Substitutions in a minibinder against a bacterial nucleotidyltransferase

Target, a bacterial nucleotidyltransferase: MAQNPDVRWRQRFENFQQALAQLLGAAELARTRPLSKLEQQGLIQAFEFTHELAWNTLKDFLARRGNTARIYGARDATREAFAADLIEDGQIWMKMLESRNATTHTYDEATADRMTQDILTRYVTEFEKLRDTLNKIGAEEGE

Starting binder: DDDDDEEEEIEAERAFAAAILAAYKEMAYDRDFDEDDREVALKMYEKFEKLAKKLLEEYEDEDDD

Folding the sequences together gives this model.
Amino acid sequence: MAQNPDVRWRQRFENFQQALAQLLGAAELARTRPLSKLEQQGLIQAFEFTHELAWNTLKDFLARRGNTARIYGARDATREAFAADLIEDGQIWMKMLESRNATTHTYDEATADRMTQDILTRYVTEFEKLRDTLNKIGAEEGE
Amino acid sequence: DDDDDEEEEIEAERAFAAAILAAYKEMAYDRDFDEDDREVALKMYEKFEKLAKKLLEEYEDEDDD
Repeated sequence: MAQNPDVRWRQRFENFQQALAQLLGAAELARTRPLSKLEQQGLIQAFEFTHELAWNTLKDFLARRGNTARIYGARDATREAFAADLIEDGQIWMKMLESRNATTHTYDEATADRMTQDILTRYVTEFEKLRDTLNKIGAEEGE
Repeated sequence: DDDDDEEEEIEAERAFAAAILAAYKEMAYDRDFDEDDREVALKMYEKFEKLAKKLLEEYEDEDDD
């Protein structure tokens, strides 16, 4: 049986939650001691992976609800998710996009340190809020 | 003394890298994952593997000094 839209977004949501768990593990390590260069890069990559799966999940969720907006990337998904009240702080989510662009175009220690602080103090919380929001919707709709 | 602490830190970093690479590889080949998500995981695996090899080699050079 081909995967229907409701099954597809739930599967992607499960993948997002696995990625988030990995990110949370790296964030917990950072709370116990300063991260090495390798661990910092691992945290940043875990953030990038989690964010990629988050906006793909949002894209599939919005398509399931009949959203006809053209979502070509993470910026579009962020805009539509904010309009649909799936995320509360669109500015932080847009900052996530800026952070990813900074690491793909230029890398230096100061940029990586700033990214690390933003992940630990701002971005992890936004992913946890999204997780809680989609869990609640999933439970309500699966009843 | 101090050598034992450095070895423990290097082993902790190796374990960290191994765990991340294993997670990416598991997702990249998990058929329950959507093809797009598997492709992203594979790219992350390849990128981090190269980076981890480079950074862990730097630790080996420092030990020689």

All structures and binding effects here were computed, not measured.

1. F33Q and D37M replaced a loop ring lying against target N15 and Q18, and an aspartate that salt-bridged target R12, hydrogen-bonded N15 and touched L53. With the binder so modified, predicted affinity held steady, and the starting design remained the reference. Q33 only grazed target N15, while M37 lay against R12, L53 and N56, perhaps making up in packing for the lost polar bonds.

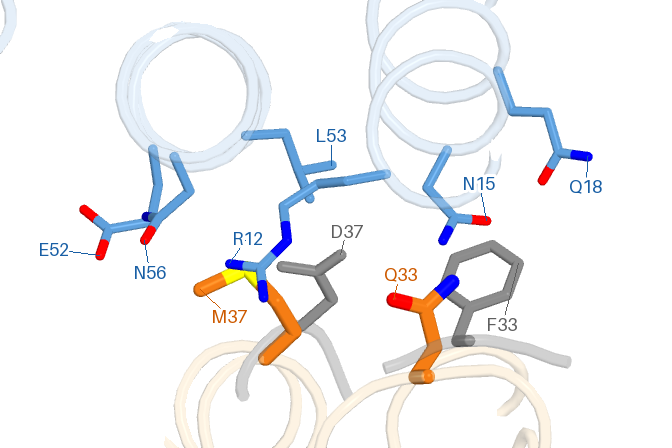
D37M and F33Q, with old side chains gray, new ones orange, and target residues including R12, N15, Q18 and L53 blue. The close-ups each come from a single predicted structure, whose polar contacts are dashed; a bond that most other predictions lack is treated as absent in the text.

2. A41E changed a small side chain resting on target F49. With it, the modelled complex seemed far more loosely bound. The candidate had no reliable pose, probably because a larger, charged group fitted poorly against that aromatic ring.

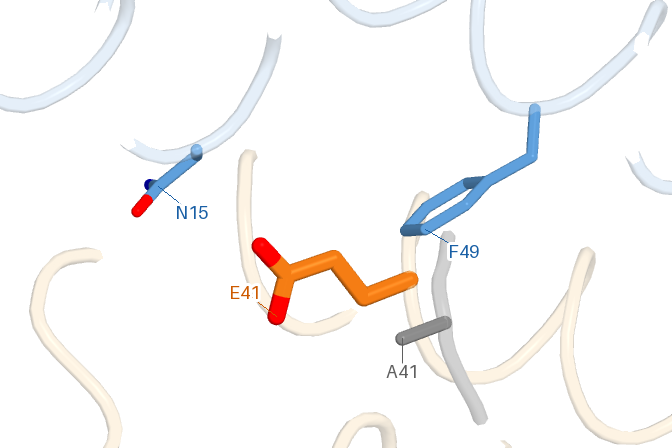
A41E laid onto the reference pose, beside target N15 and F49.

3. D34Q and K47N replaced salt-bridge partners of target R8 and R12, and of target E48, respectively. Taken together, they appeared to disfavor predicted binding. Q34 touched target R12 and hydrogen-bonded the R8 backbone, while N47 only brushed Q45. The lost charge pairs may have mattered, but the two effects could not be separated.

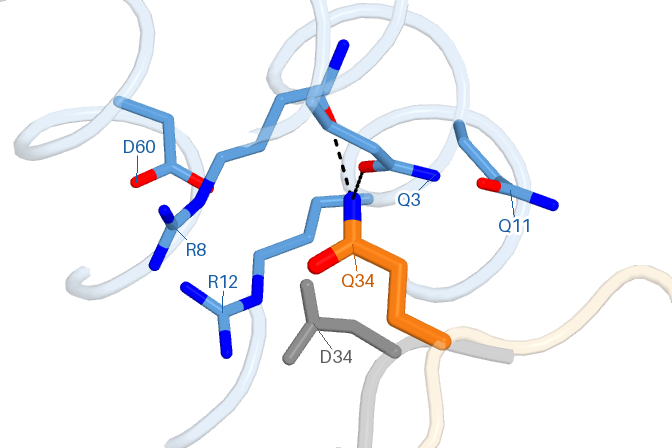
D34Q near target R8, Q11 and R12.

4. M44S and Y59A shortened a methionine lying on target E48 and F49 and a tyrosine skimming target S36. When they were applied, computed binding stayed flat, and neither was kept. S44 hardly reached target Q45 and F49, and A59 had no lasting contact. Binder Y24 newly met target Q45, which possibly compensated.

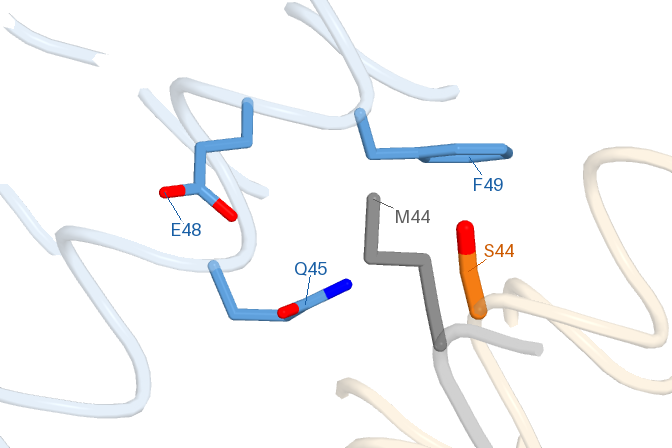
M44S beside target Q45, E48 and F49.

5. D36E and D37Y altered two aspartates paired with target R12, the second also contacting N15 and L53. Predicted affinity after the substitutions: greatly reduced. No dependable pose emerged. A rigid tyrosine may have crowded the site, although D36E could also have contributed.

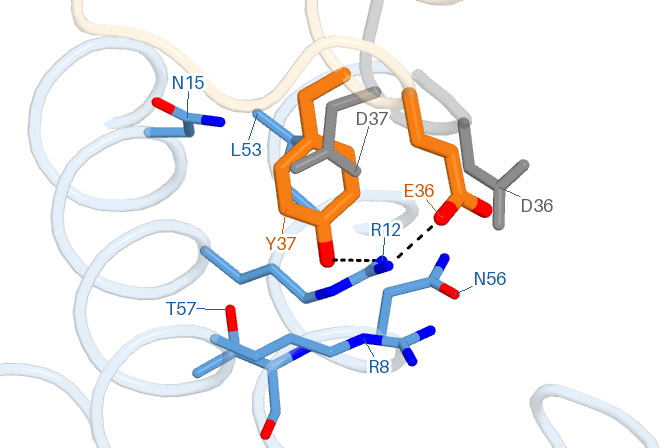
D37Y and D36E near target R8, R12, N15 and L53.

6. D36Q and K47Y replaced the residues salt-bridged to target R12 and E48, respectively. The predicted outcome was a large loss of binding. The binder could not be placed with confidence, perhaps because two separate charge pairs were removed at once.

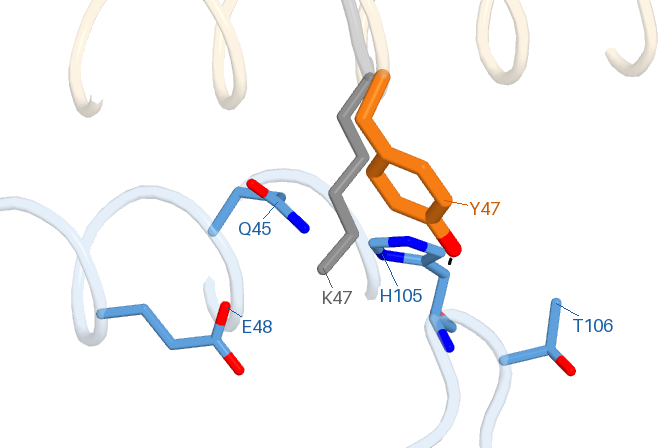
K47Y near target Q45, E48, H105 and T106.

7. M44I and A52L changed the methionine on target E48 and F49 and an alanine just reaching target L38. Through these substitutions, predicted affinity fell sharply. The pose was uncertain. Since serine had been tolerated at binder position 44, crowding by branched isoleucine or the larger leucine seemed likelier than a need for methionine.

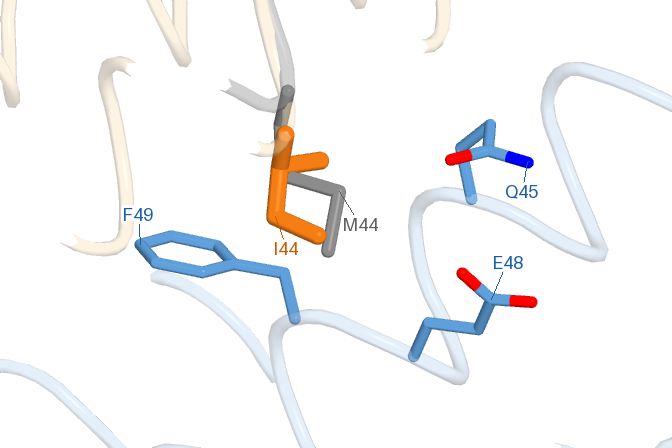
M44I beside target Q45, E48 and F49.

8. E13A and F48S replaced a glutamate hydrogen-bonded to target S36 and a ring lying across target L38, G42 and Q45. With both, the modelled complex seemed much more loosely bound. No convincing pose remained. Serine probably could not cover the surface at target G42 as the ring had, but neither substitution was tested alone.

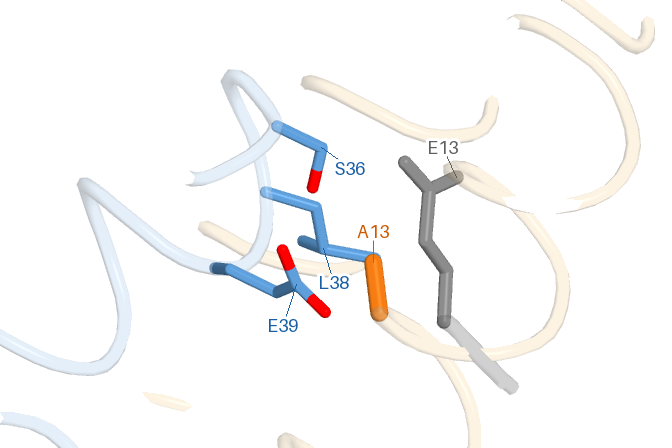
E13A near target S36, L38 and E39.

9. D34S changed the loop aspartate that bridged target R8 and R12 and lay against the latter. On its own, it appeared to disfavor predicted binding. S34 made only a hydrogen bond to target R12, and binder F33 lost target Q18. Serine likely offered the arginines too little, supplying neither charge nor much packing surface.

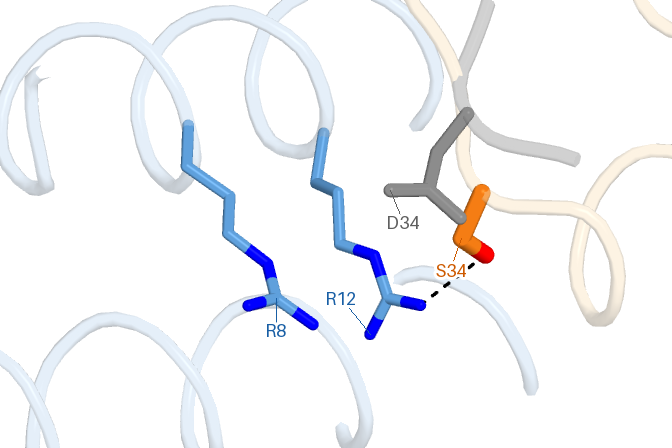
D34S beside target R8 and R12.

10. F16W and L55I altered a ring touching target A26, L29, E39 and G42, and a leucine on target K37 and L38. When they were applied, computed binding went up, and this candidate became the reference. W16 lay on target E39 and G42, I55 added target Q41, and binder E58 gained a salt bridge to target K37, though binder E13 and I20 lost some packing. The broader indole may have better covered the surface that glycine left open.

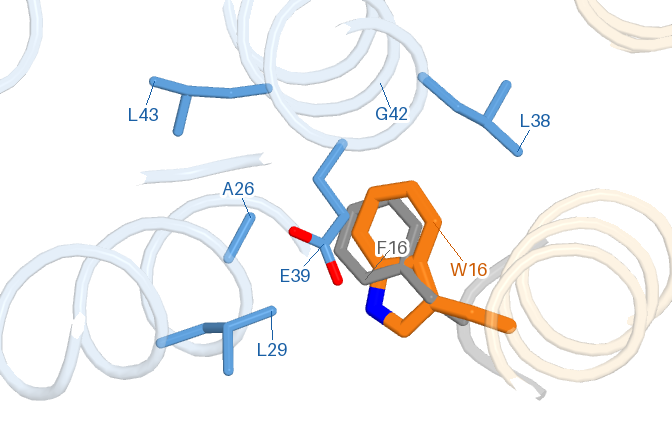
F16W among target A26, L29, E39 and G42.

11. W16F reverted the ring on target E39 and G42 while retaining binder I55. Predicted affinity after the reversal: reduced. F16 touched both of those target residues and also L29, so reaching more neighbors was not enough. This isolated a benefit of tryptophan, plausibly its larger face, and W16 stayed.

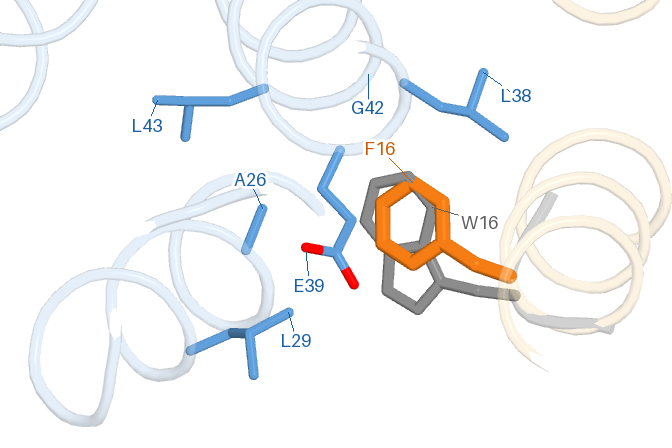
W16F among target A26, L29, E39 and G42.

12. E13D and D34M changed a glutamate that hydrogen-bonded target S36 and touched L38, and an aspartate paired with target R12. The predicted outcome was a gain in binding, and both entered the reference. D13 kept those contacts, though near the like charge of target E39, and M34 lay along target R8 and R12. Nonpolar packing on the arginine stems may have replaced charge pairing in a way serine and glutamine could not, but the credit could not be divided between the substitutions.

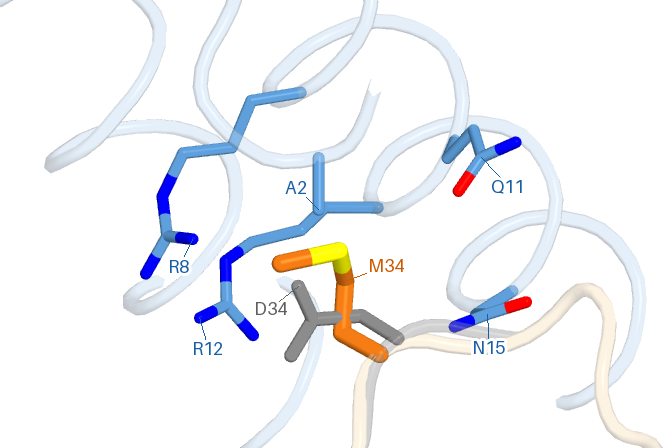
D34M near target R8, Q11 and R12.

13. M27W enlarged a side chain resting on target F49. With the binder modified this way, predicted affinity held steady, and the reference stood. W27 kept target F49, reached Q22 and hydrogen-bonded Q18. Binder F33 and K47 lost their packing on target Q18 and Q45, respectively, which possibly cancelled the gain.

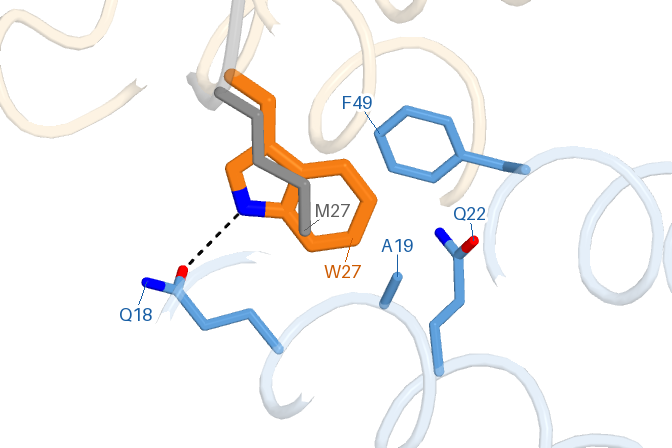
M27W beside target Q18, Q22 and F49.

14. D37E lengthened the acid that salt-bridged target R12, hydrogen-bonded N15 and touched L53. With it, the modelled complex seemed more tightly bound, and the candidate became the reference. E37 preserved those interactions and added packing on target R12 and N15, while the binder's D32 backbone gained a hydrogen bond to target N15. The extra methylene probably allowed packing, as methionine had, without giving up the carboxylate.

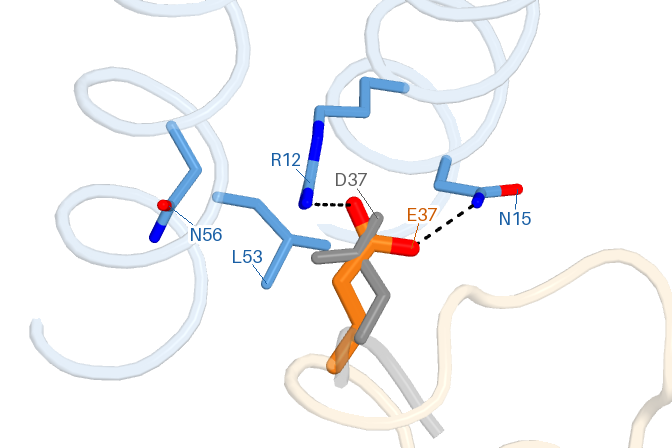
D37E among target R12, N15, L53 and N56.

15. I20L and Y24R replaced an isoleucine grazing target Q22 and a tyrosine set against target F49. Taken together, they appeared to disfavor predicted binding strongly. L20 reached target G42, and R24 hydrogen-bonded target Q22 and the Q45 backbone but left F49. Trading aromatic packing for a charged group was the likelier cause, though it was not isolated.

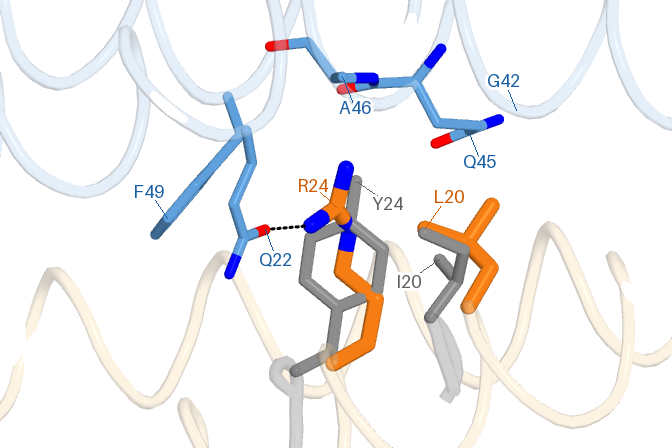
Y24R and I20L near target Q22, G42, Q45 and F49.

16. I20M changed only the isoleucine at the edge of target Q22. When it was applied, computed binding stayed flat, and I20 was retained. M20 settled against target Q22 and G42; the contacts did not explain why this brought no benefit.

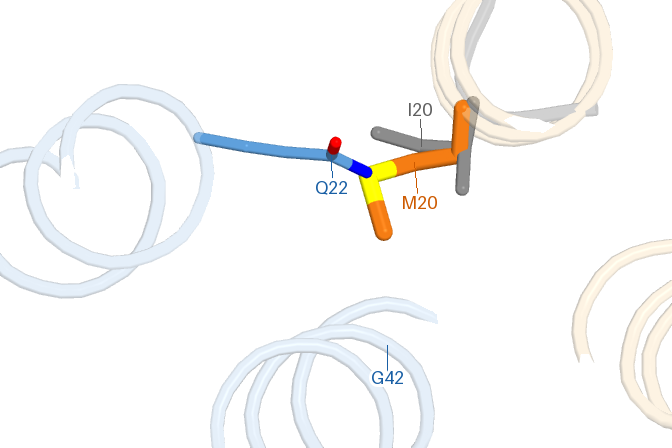
I20M beside target Q22 and G42.

17. E8A replaced a binder glutamate with no persistent target contact. Predicted affinity after the substitution: essentially unchanged, so the reference stood. A8 made no lasting contact either, consistent with a position outside the interface.

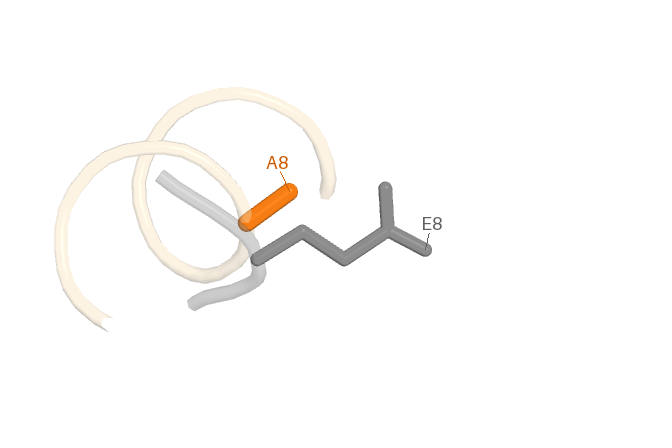
E8A, with no target residue near enough to be drawn.

18. K47R exchanged a lysine that touched target Q45 and paired with E48. The predicted outcome was no real change in binding, and K47 was kept. R47 held the salt bridge without the packing on target Q45, suggesting that either positive side chain served.

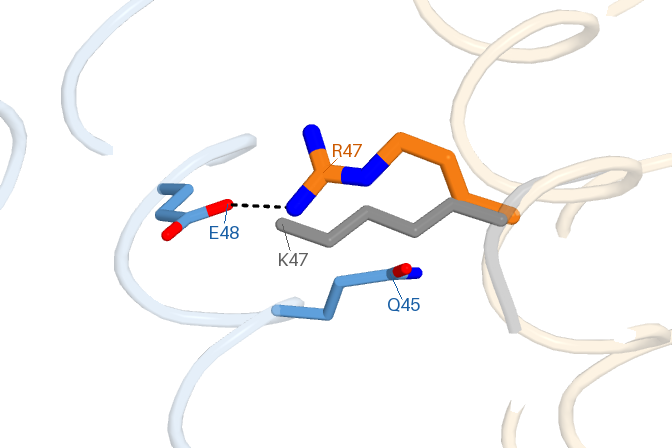
K47R beside target Q45 and E48.

The best design was candidate 14, which carried E13D, F16W, D34M, D37E and L55I. Its interface was modelled with confidence, and it was predicted to bind far better than the start.

Final binder: DDDDDEEEEIEADRAWAAAILAAYKEMAYDRDFMEDEREVALKMYEKFEKLAKKILEEYEDEDDD

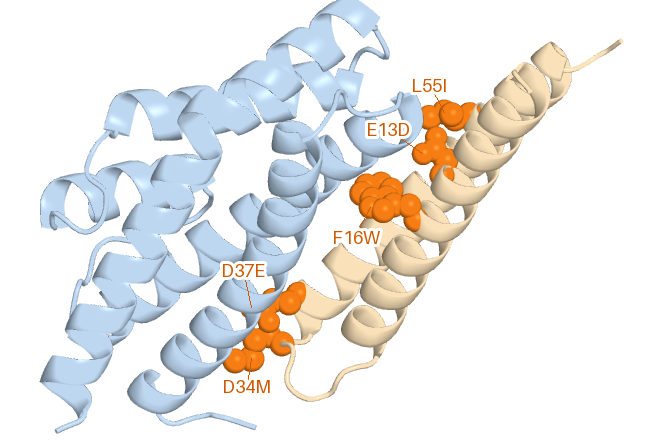
The final complex, with the target pale blue, the binder pale orange and side chains that differ from the start as orange spheres.

The predictions favored a binder that covered two target patches with nonpolar side chains and paired with the charges around them. Binder W16, F48 and I55 covered the region of target L38 and G42, with tryptophan preferred to phenylalanine at 16. Binder Y24, M27, V40, A41 and M44 surrounded target F49, where an aromatic residue at 24 and a small one at 41 seemed best retained. Near target R12 and N15, the predictions favored glutamate at binder position 37, alongside D36 and M34, the last tested only with D13. Binder K47 and E58 complemented target E48 and K37.

The predictions argued against glutamate at binder position 41 and serine at 34. Less certainly, because they came in pairs, they also argued against removing the rings at 24 or 48, neutralizing 36 or 47, placing tyrosine at 37, and combining isoleucine at 44 with leucine at 52. Extra contacts from M20 or W27 brought no predicted gain.